Remodeling an antibody interface with a DUF7683 domain

An aspartate on an exposed loop, ringed by positive charges from an antibody, is the most distinctive residue of this binding site. It belongs to a DUF7683 domain-containing protein from Cyanobacteriota, and the binder is an Fv made of heavy and light variable domains. All structures here are models of target and binder together, so every binding outcome is a prediction rather than a measurement.

Target sequence: MITHQPLVQRVIRWYDKYGDDFIGEKVLEDVNLSHLQSLFKVESINPMYDCYLIECTEQKKYLENTFSLEIYTDLYDYFIECDAI

Starting Fv: VH: QVQLQQSGAELMKPGASVKISCKATGYTSNNYYIEWVKQRPGHGLEWIGEIYLYSGFTHYNEKFKGKATFTADKSSNTAYMQLSSLTSEDSAVYYCARRDKGRPPRKLYWGQGTSVTVSS VL: DIKMTQSPSSMYASLGERVTITCKASQDIKGFLNWFQQKPGKSPKTLIYRSNRLMDGVPSRFSGSGSGQDYSLTISSLEYEDMGIYYCLQAYNKPFTFGSGTKLEIK

Modelled complex:
């Protein structure tokens, strides 16, 4: 089945810890939504339009390996976000 | 400055339906959530649910499924909540609140409230 | 559902007094806790978001602290305009849930 990508773009964004200061972002390409849903423990009906904090090692390792990232959760708060396009 | 303008007070009979509007002004994006909240005198605040204006995607508190229905008109930046089969338990002040998407702190900006009174 | 236990339910305090209100969540909410003030006949006004960050225009005598399950709102020196009802809200997991409120009165 061909998965239709909606009119949204998935992005990882990171911020100074406990601050509002934006530090960086990376557009996530070829996102497997069903895997993200499993990883963040959301229901399959939830398209993950909200923001989701990276909280655990499993989430960190998957995102690093899949999207070629280095994630430093002791320095920054990282969120999976979804932009309307 | 973003402001939320809600529709006016409603006096309703049991069994009827009512539709409350929440219009965002001073902000032209539809990339936000509208949260709906119920406040009964002496009963605190209850989260009813939310709608993402861009997509129309809804999330309901289980307690309000079948009671509340959310819709939106993104061209006018207006969200709506319909309450069906009204009873005296639905008499309350209803707030909408805006929560920006993509801003992780989850700030809330409150509307002025809409009083719904269900008479006998 | 995440239960929010707020205390005290009401309190009296004097002008200039330090006031502390607490909320305890039934699970870790990762600092996604907001504090609201509601004055009589008015809509809620958000004071603090993400546990310890002041909304624009909120006086610096208000501060928030806490992490995990335990959170506090502090007013360092109470003023007459601070009278009202204070609520916490967890915005971590849906359904979002509120504390039962703290009525703050000035004697």
């Amino acid at each position: 089945m061909i998965t239709h990508q909606p009119l949204v773009q998935r992005v990882i964004r990171w911020y100074d810890k406990y601050g509002d200061d934006f530090i960086g972002e990376k557009v996530l390409e070829d996102v497997n939504l069903s895997h993200l849903q499993s990883l963040f423990k959301v229901e399959s009906i939830n398209p993950m339009y909200d923001c989701y904090l990276i909280e655990c090692t499993e989430q960190k390792k998957y995102l690093e390996n899949t999207f070629s990232l280095e994630i430093y959760t002791d320095l920054y708060d990282y969120f999976i976000e979804c932009d309307a396009i | 400055q973003v402001q939320l303008q809600q529709s006016g007070a409603e006096l309703m009979k049991p069994g009827a339906s009512v539709k409350i509007s929440c219009k965002a002004t001073g902000y032209t994006s539809n990339n936000y959530y509208i949260e709906w909240v119920k406040q009964r005198p002496g009963h605190g605040l209850e989260w009813i649910g939310e709608i993402y204006l861009y997509s129309g995607f809804t999330h309901y508190n289980e307690k309000f499924k079948g009671k509340a229905t959310f819709t939106a008109d993104k061209s006018s930046n207006t969200a709506y909540m319909q309450l069906s089969s009204l009873t005296s338990e639905d008499s309350a002040v209803y707030y909408c609140a805006r929560r920006d998407k993509g801003r992780p702190p989850r700030k809330l900006y409150w509307g002025q409230g809409t009083s719904v009174t269900v008479s006998s | 559902d995440i239960k929010m236990t707020q205390s005290p339910s009401s309190m009296y305090a004097s002008l200039g007094e330090r006031v502390t209100i607490t909320c305890k969540a039934s699970q870790d909410i990762k600092g996604f806790l907001n504090w609201f003030q509601q004055k009589p006949g008015k809509s809620p006004k958000t004071l603090i978001y993400r546990s310890n960050r002041l909304m624009d225009g909120v006086p610096s005598r208000f501060s928030g602290s806490g992490s995990g399950q335990d959170y506090s709102l502090t007013i360092s020196s109470l003023e007459y305009e601070d009278m009202g009802i204070y609520y916490c809200l967890q915005a971590y997991n849906k359904p979002f849930t509120f504390g039962s409120g703290t009525k703050l009165e000035i004697k």

Residues are numbered sequentially along each chain, without an antibody numbering scheme. The aspartate, target Asp50, forms salt bridges with heavy Arg99, heavy Arg106 and light Lys94, although the like-charged heavy Glu50 lies close by. Heavy CDR-H2 covers target Tyr49, CDR-H3 reaches target Tyr15 and Phe79, and the light chain meets target Asp20, Glu55 and Asp77. Each mutant is made from, and compared with, the current lead, initially this Fv.

Heavy Lys101→Pro, in CDR-H3, is predicted to be advantageous. The lysine hydrogen-bonds to the backbone of target Tyr49 and Cys82, whereas proline makes no lasting target contact. Elsewhere, light Lys30 gains packing against target Leu53, and light Arg53 against target Asp20. Proline restricts backbone motion and may help hold the loop in a useful shape. This mutant becomes the current lead.

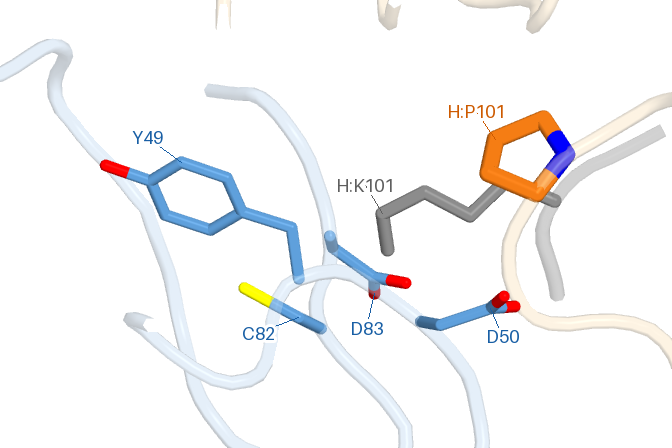
Heavy Lys101→Pro beside target Tyr49, Asp50 and Cys82, with the old side chain gray, the new one orange and target residues blue. Throughout, dashed lines are the polar contacts of just the one model drawn; some don't hold up in repeat predictions, and the text doesn't count them.

Heavy Phe57→Leu together with light Lys94→Arg underperforms badly in silico. The CDR-H2 phenylalanine rests on target Asn46, Pro47 and Tyr49, and the CDR-L3 lysine pairs with target Asp50. Both mutations look conservative, yet the mutant cannot be placed reliably on the target. Either losing the flat ring or enlarging the charged group could be responsible.

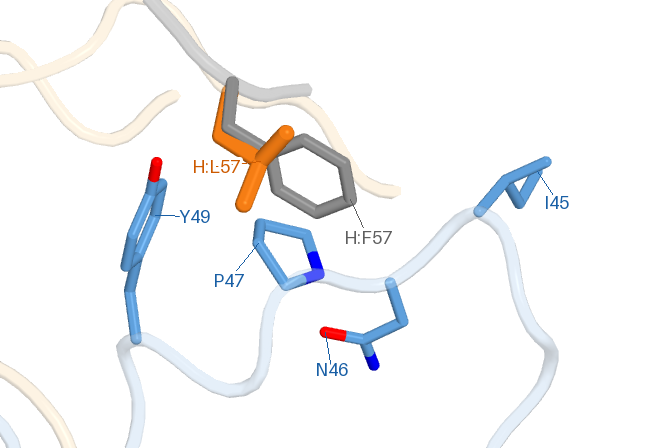
Heavy Phe57→Leu, overlaid on the earlier pose, with target Asn46, Pro47 and Tyr49.

Heavy Asn31→His, in CDR-H1, is predicted to be severely damaging. The asparagine only grazes target Ala84, but with histidine no convincing complex emerges. So marginal a contact does not explain the result.

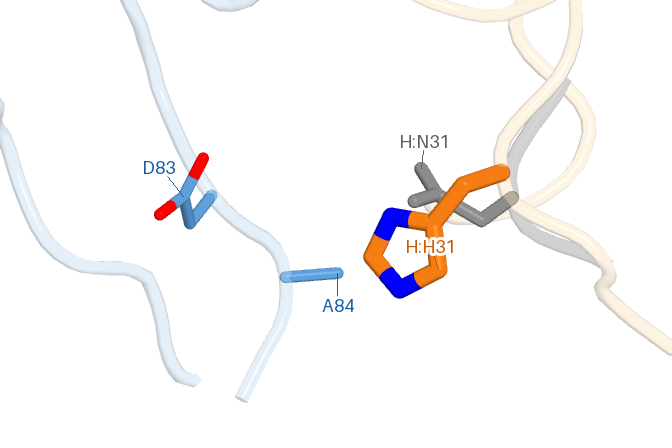
Heavy Asn31→His, overlaid on the earlier pose, with target Asp83 and Ala84.

Heavy Ser55→Phe is predicted to destabilize the complex. The ring keeps the serine's contacts with target Pro6 and Tyr49 and adds Val8. However, heavy Tyr33 loses its hydrogen bond to the target Asp50 backbone, and heavy Tyr54 loses its hold on target Pro6 and Leu7. The rigid ring probably wins its extra contact by displacing its neighbors.

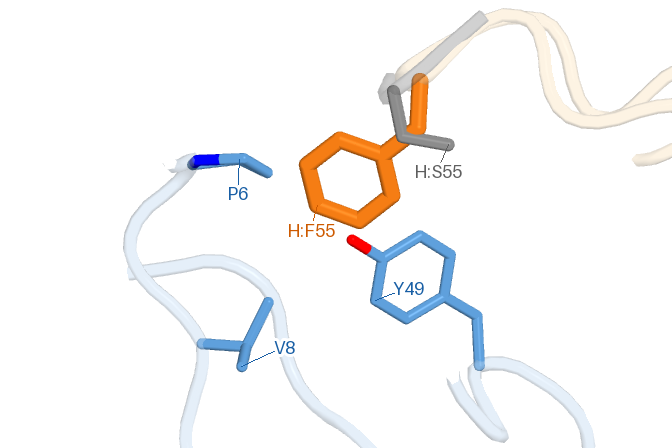
Heavy Ser55→Phe with target Pro6, Val8 and Tyr49.

The mutant combining heavy Tyr54→Leu and light Arg53→Val outperforms the current lead in silico. Leucine still lies against target Pro6 and Ala84 but gives up the tyrosine's hydrogen bonds to the backbone of Leu7 and Ile85. Valine, in CDR-L2, stays against target Asp20 without the arginine's salt bridge. Meanwhile heavy Asn31 bonds to the target Cys82 backbone, heavy Phe57 reaches target Ile45, and heavy Pro101 meets target Asp50, though light Lys30 leaves target Leu53. Smaller side chains may let the Fv settle differently, but this comparison cannot divide the credit. Both mutations are carried forward.

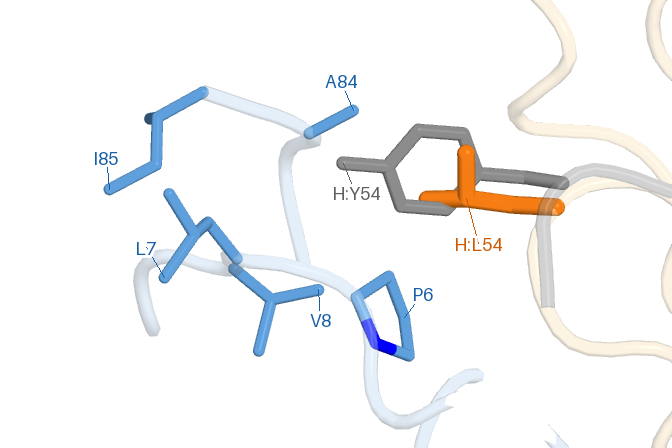
Heavy Tyr54→Leu with target Pro6, Leu7, Ala84 and Ile85.

Light Val53→Arg, which reverses one of those mutations, is predicted to be damaging. Arginine keeps the contact with target Asp20 and hydrogen-bonds to the Gly19 backbone, but the new contacts of heavy Asn31 and Pro101 disappear. Valine therefore contributes in its own right, perhaps because a compact side chain fits this loop better. It stays.

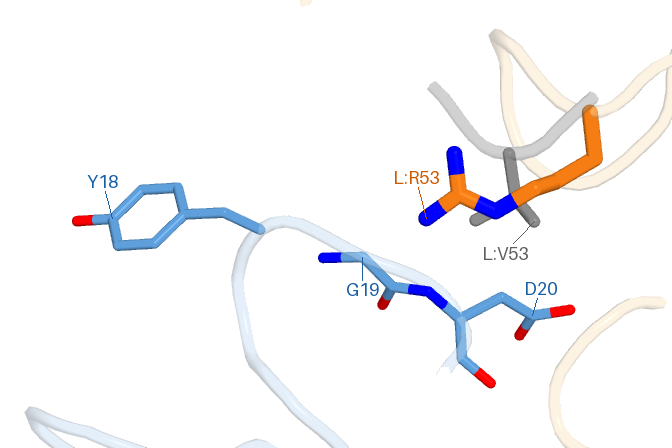
Light Val53→Arg with target Tyr18, Gly19 and Asp20.

Heavy Pro105→Gly with light Asn52→Phe is predicted to destabilize the complex greatly, leaving no dependable binding pose. The CDR-H3 proline sits on target Tyr15, Cys51 and Phe79, while the CDR-L2 asparagine merely skims target Lys17, Tyr18 and Gly19. Glycine removes a nonpolar surface and phenylalanine may crowd the target loop, but their effects cannot be separated.

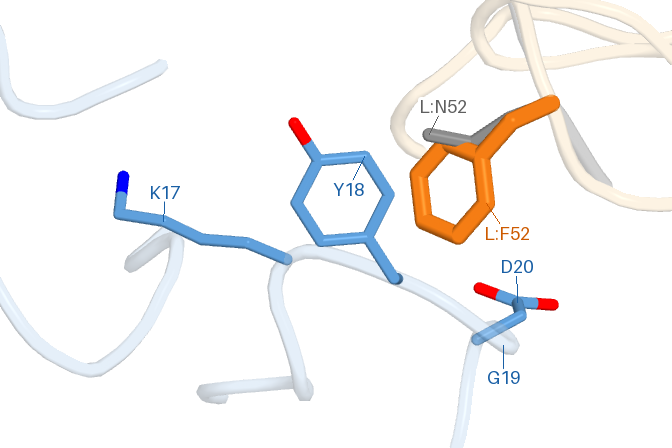
Light Asn52→Phe, overlaid on the earlier pose, with target Lys17, Tyr18 and Gly19.

Heavy Phe57→Arg falls far short of the current lead in silico. The phenylalanine now covers target Ile45, Asn46, Pro47 and Tyr49, and the arginine mutant finds no well-defined position on the target. A flexible, charged side chain is presumably a poor substitute for a ring on this largely nonpolar patch.

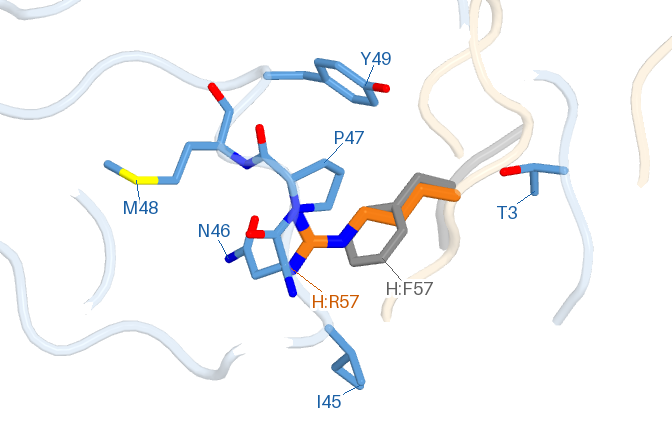
Heavy Phe57→Arg, overlaid on the earlier pose, with target Ile45, Asn46, Pro47 and Tyr49.

Heavy Pro105→Phe is predicted to stabilize the complex. The ring retains target Tyr15 and extends to Asp20, while the adjacent heavy Pro104 takes up target Cys51 and Phe79, which Pro105 had covered. Light Lys30 also regains target Leu53. Broader coverage of the target's aromatic patch seems to outweigh the contacts lost by heavy Asn31, Leu54 and Pro101. The mutant is the new current lead.

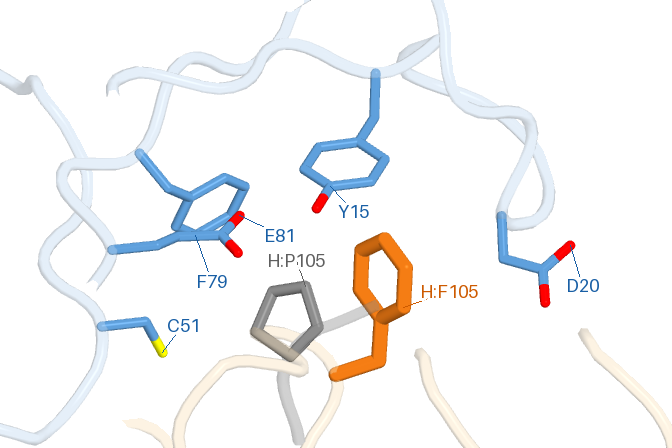
Heavy Pro105→Phe with target Tyr15, Asp20, Cys51 and Phe79.

Heavy Leu54→Glu paired with light Tyr49→Ile is predicted to be highly damaging, and its placement on the target is uncertain. The first mutation puts a charge where leucine touches nonpolar target Pro6. The second removes the framework tyrosine's hydrogen bond to target Asp20. Either could account for the decline.

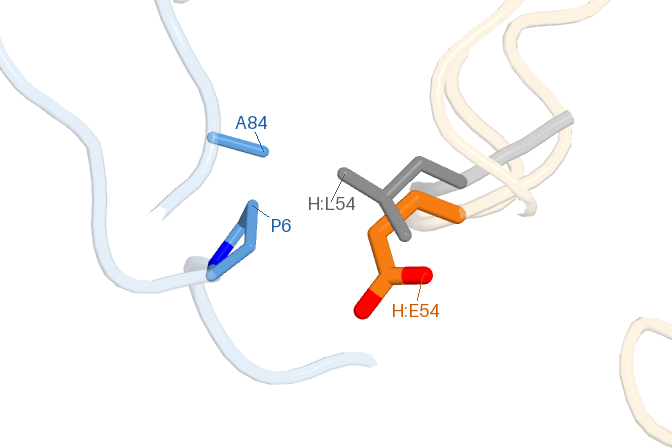
Heavy Leu54→Glu with target Pro6 and Ala84.

Heavy Ser55→Leu outperforms the current lead in silico. Leucine lies against target Tyr49, and heavy Phe105 gains target Phe79, although heavy positions 54 and 55 both lose target Pro6. Leucine may offer the tyrosine more nonpolar surface than serine without the crowding suspected for phenylalanine, though that ring was tried beside Tyr54 rather than Leu54. Leu55 is carried forward.

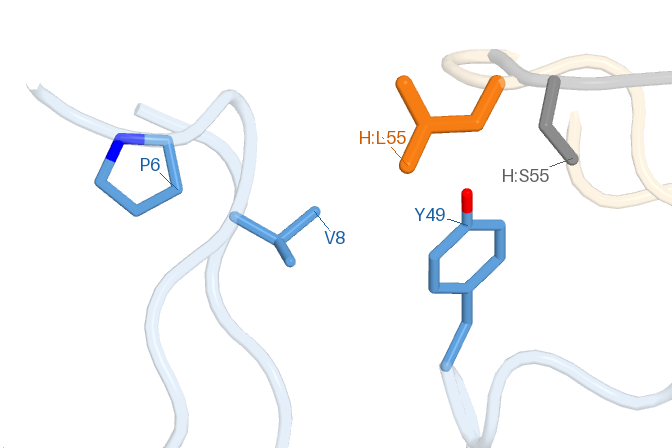
Heavy Ser55→Leu with target Pro6, Val8 and Tyr49.

Light Val53→Arg, tried again in this background, is predicted to destabilize the complex markedly. Valine now rests on target Gly19, whereas arginine forms a salt bridge with Asp20. With it, heavy Phe57 loses target Asn46, heavy Phe105 loses target Phe79, and light Arg50 loses its hydrogen bond to the target Asp16 backbone. An attractive charge pair apparently cannot repay a poorer fit across the interface.

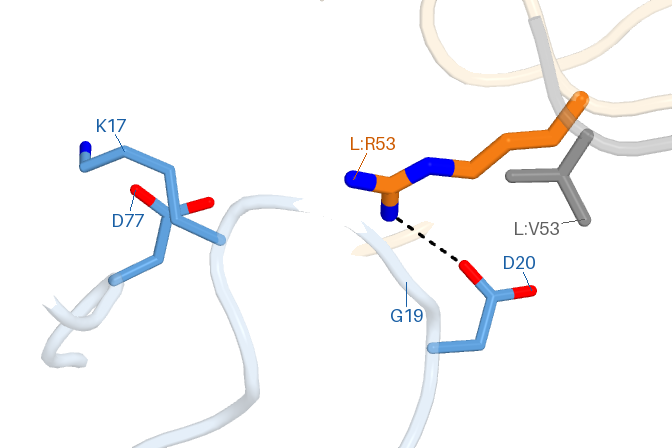
Light Val53→Arg with target Lys17, Gly19, Asp20 and Asp77.

Light Lys30→Ser, in CDR-L1, underperforms by a wide margin in silico. Serine trades the lysine's packing on target Leu53 for a hydrogen bond to Glu55. Heavy Leu55 and Pro101 gain contacts, but heavy Tyr33 and light Arg50 lose their bonds to the backbone of target Asp50 and Asp16, respectively. The lysine's long aliphatic stem may help seat the Fv.

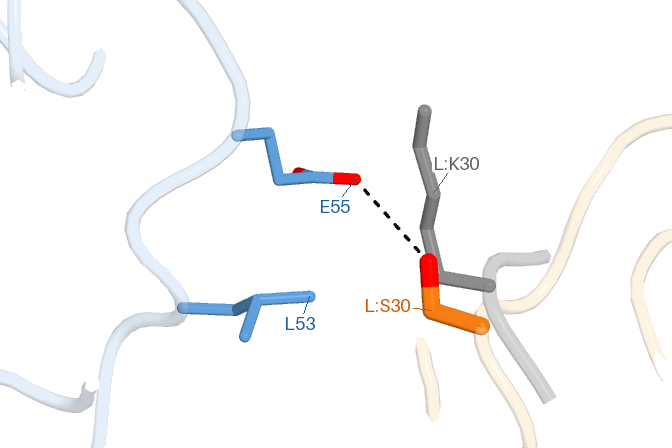
Light Lys30→Ser with target Leu53 and Glu55.

Heavy Phe105→Gln is predicted to be very damaging. Where the ring spans target Tyr15, Asp20 and Phe79, glutamine only brushes Asp20. Heavy Pro104 also leaves target Cys51, and light Arg50 loses its bond to target Asp16. A polar amide seems unable to replace the nonpolar surface that proline or phenylalanine supplies here.

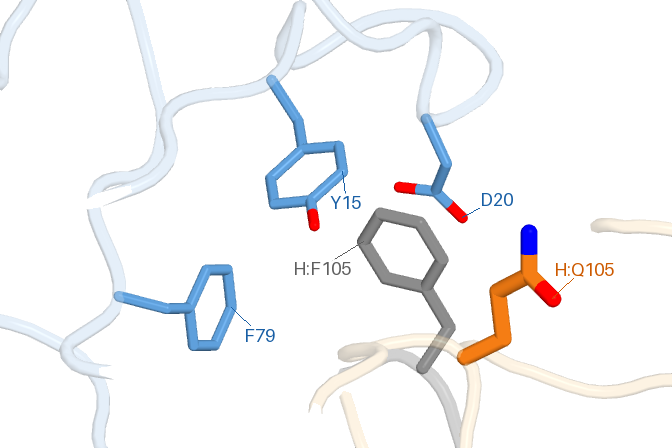
Heavy Phe105→Gln with target Tyr15, Asp20 and Phe79.

Heavy Phe57→Tyr is predicted to be tolerated, with essentially no change. Tyrosine covers the same target Asn46, Pro47 and Tyr49, and heavy Leu55 picks up target Pro6. The ring appears to be what matters, with the hydroxyl adding little. The current lead keeps its phenylalanine.

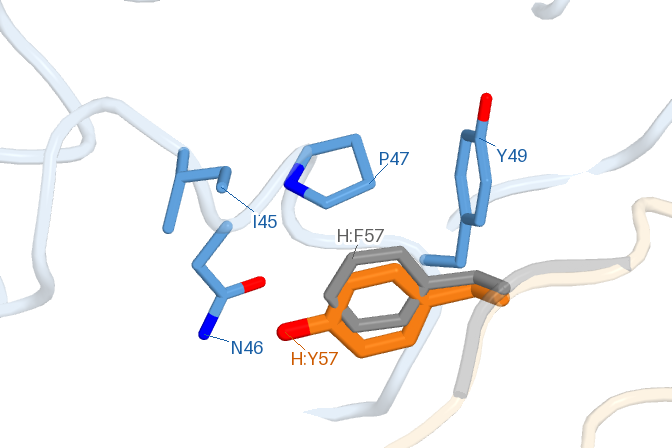
Heavy Phe57→Tyr with target Asn46, Pro47 and Tyr49.

Heavy Pro104→Gly is predicted to destabilize the complex severely. Proline nestles against target Tyr15, Cys51 and Phe79, whereas glycine makes only glancing contact with Cys51, Phe79 and Glu81. The mutation probably costs both nonpolar packing and CDR-H3 rigidity, and it is not retained.

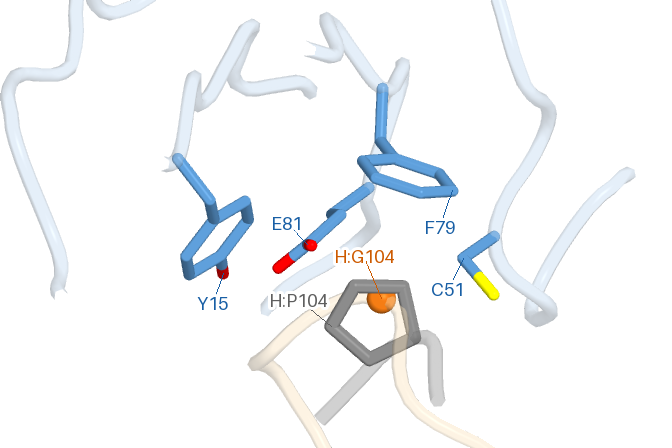
Heavy Pro104→Gly with target Tyr15, Cys51, Phe79 and Glu81.

The best design overall carries heavy Tyr54→Leu, Ser55→Leu, Lys101→Pro and Pro105→Phe, plus light Arg53→Val. It far outperforms the starting Fv in silico, and its interface is modeled with confidence.

Final Fv: VH: QVQLQQSGAELMKPGASVKISCKATGYTSNNYYIEWVKQRPGHGLEWIGEIYLLLGFTHYNEKFKGKATFTADKSSNTAYMQLSSLTSEDSAVYYCARRDPGRPFRKLYWGQGTSVTVSS VL: DIKMTQSPSSMYASLGERVTITCKASQDIKGFLNWFQQKPGKSPKTLIYRSNVLMDGVPSRFSGSGSGQDYSLTISSLEYEDMGIYYCLQAYNKPFTFGSGTKLEIK

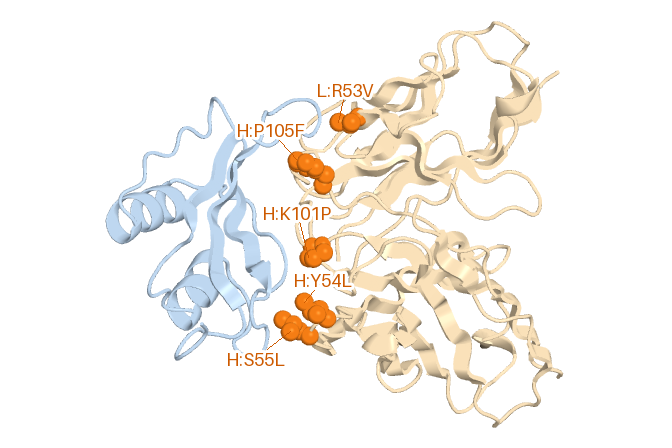
The whole final complex, with the target pale blue, the binder pale orange and side chains that differ from the start as orange spheres.

For this target, the predictions favor nonpolar packing around a charged center. Target Asp50 remains paired with heavy Arg99, heavy Arg106 and light Lys94, although none was tested alone. The patch formed by target Tyr15, Cys51 and Phe79 is best served by proline at heavy 104 and phenylalanine at heavy 105, with proline also preferred at heavy 101. The target loop from Asn46 to Tyr49 favors an aromatic ring at heavy 57 and leucine at heavy 55. On the light chain, the models prefer compact valine at 53, beside target Gly19, and a long lysine at 30, against target Leu53. They disfavor shrinking heavy 104 or light 30, a polar amide at heavy 105, arginine at heavy 57 or light 53, phenylalanine at heavy 55 and histidine at heavy 31. Here a new hydrogen bond or salt bridge is not expected to help if it comes at the cost of the surrounding fit.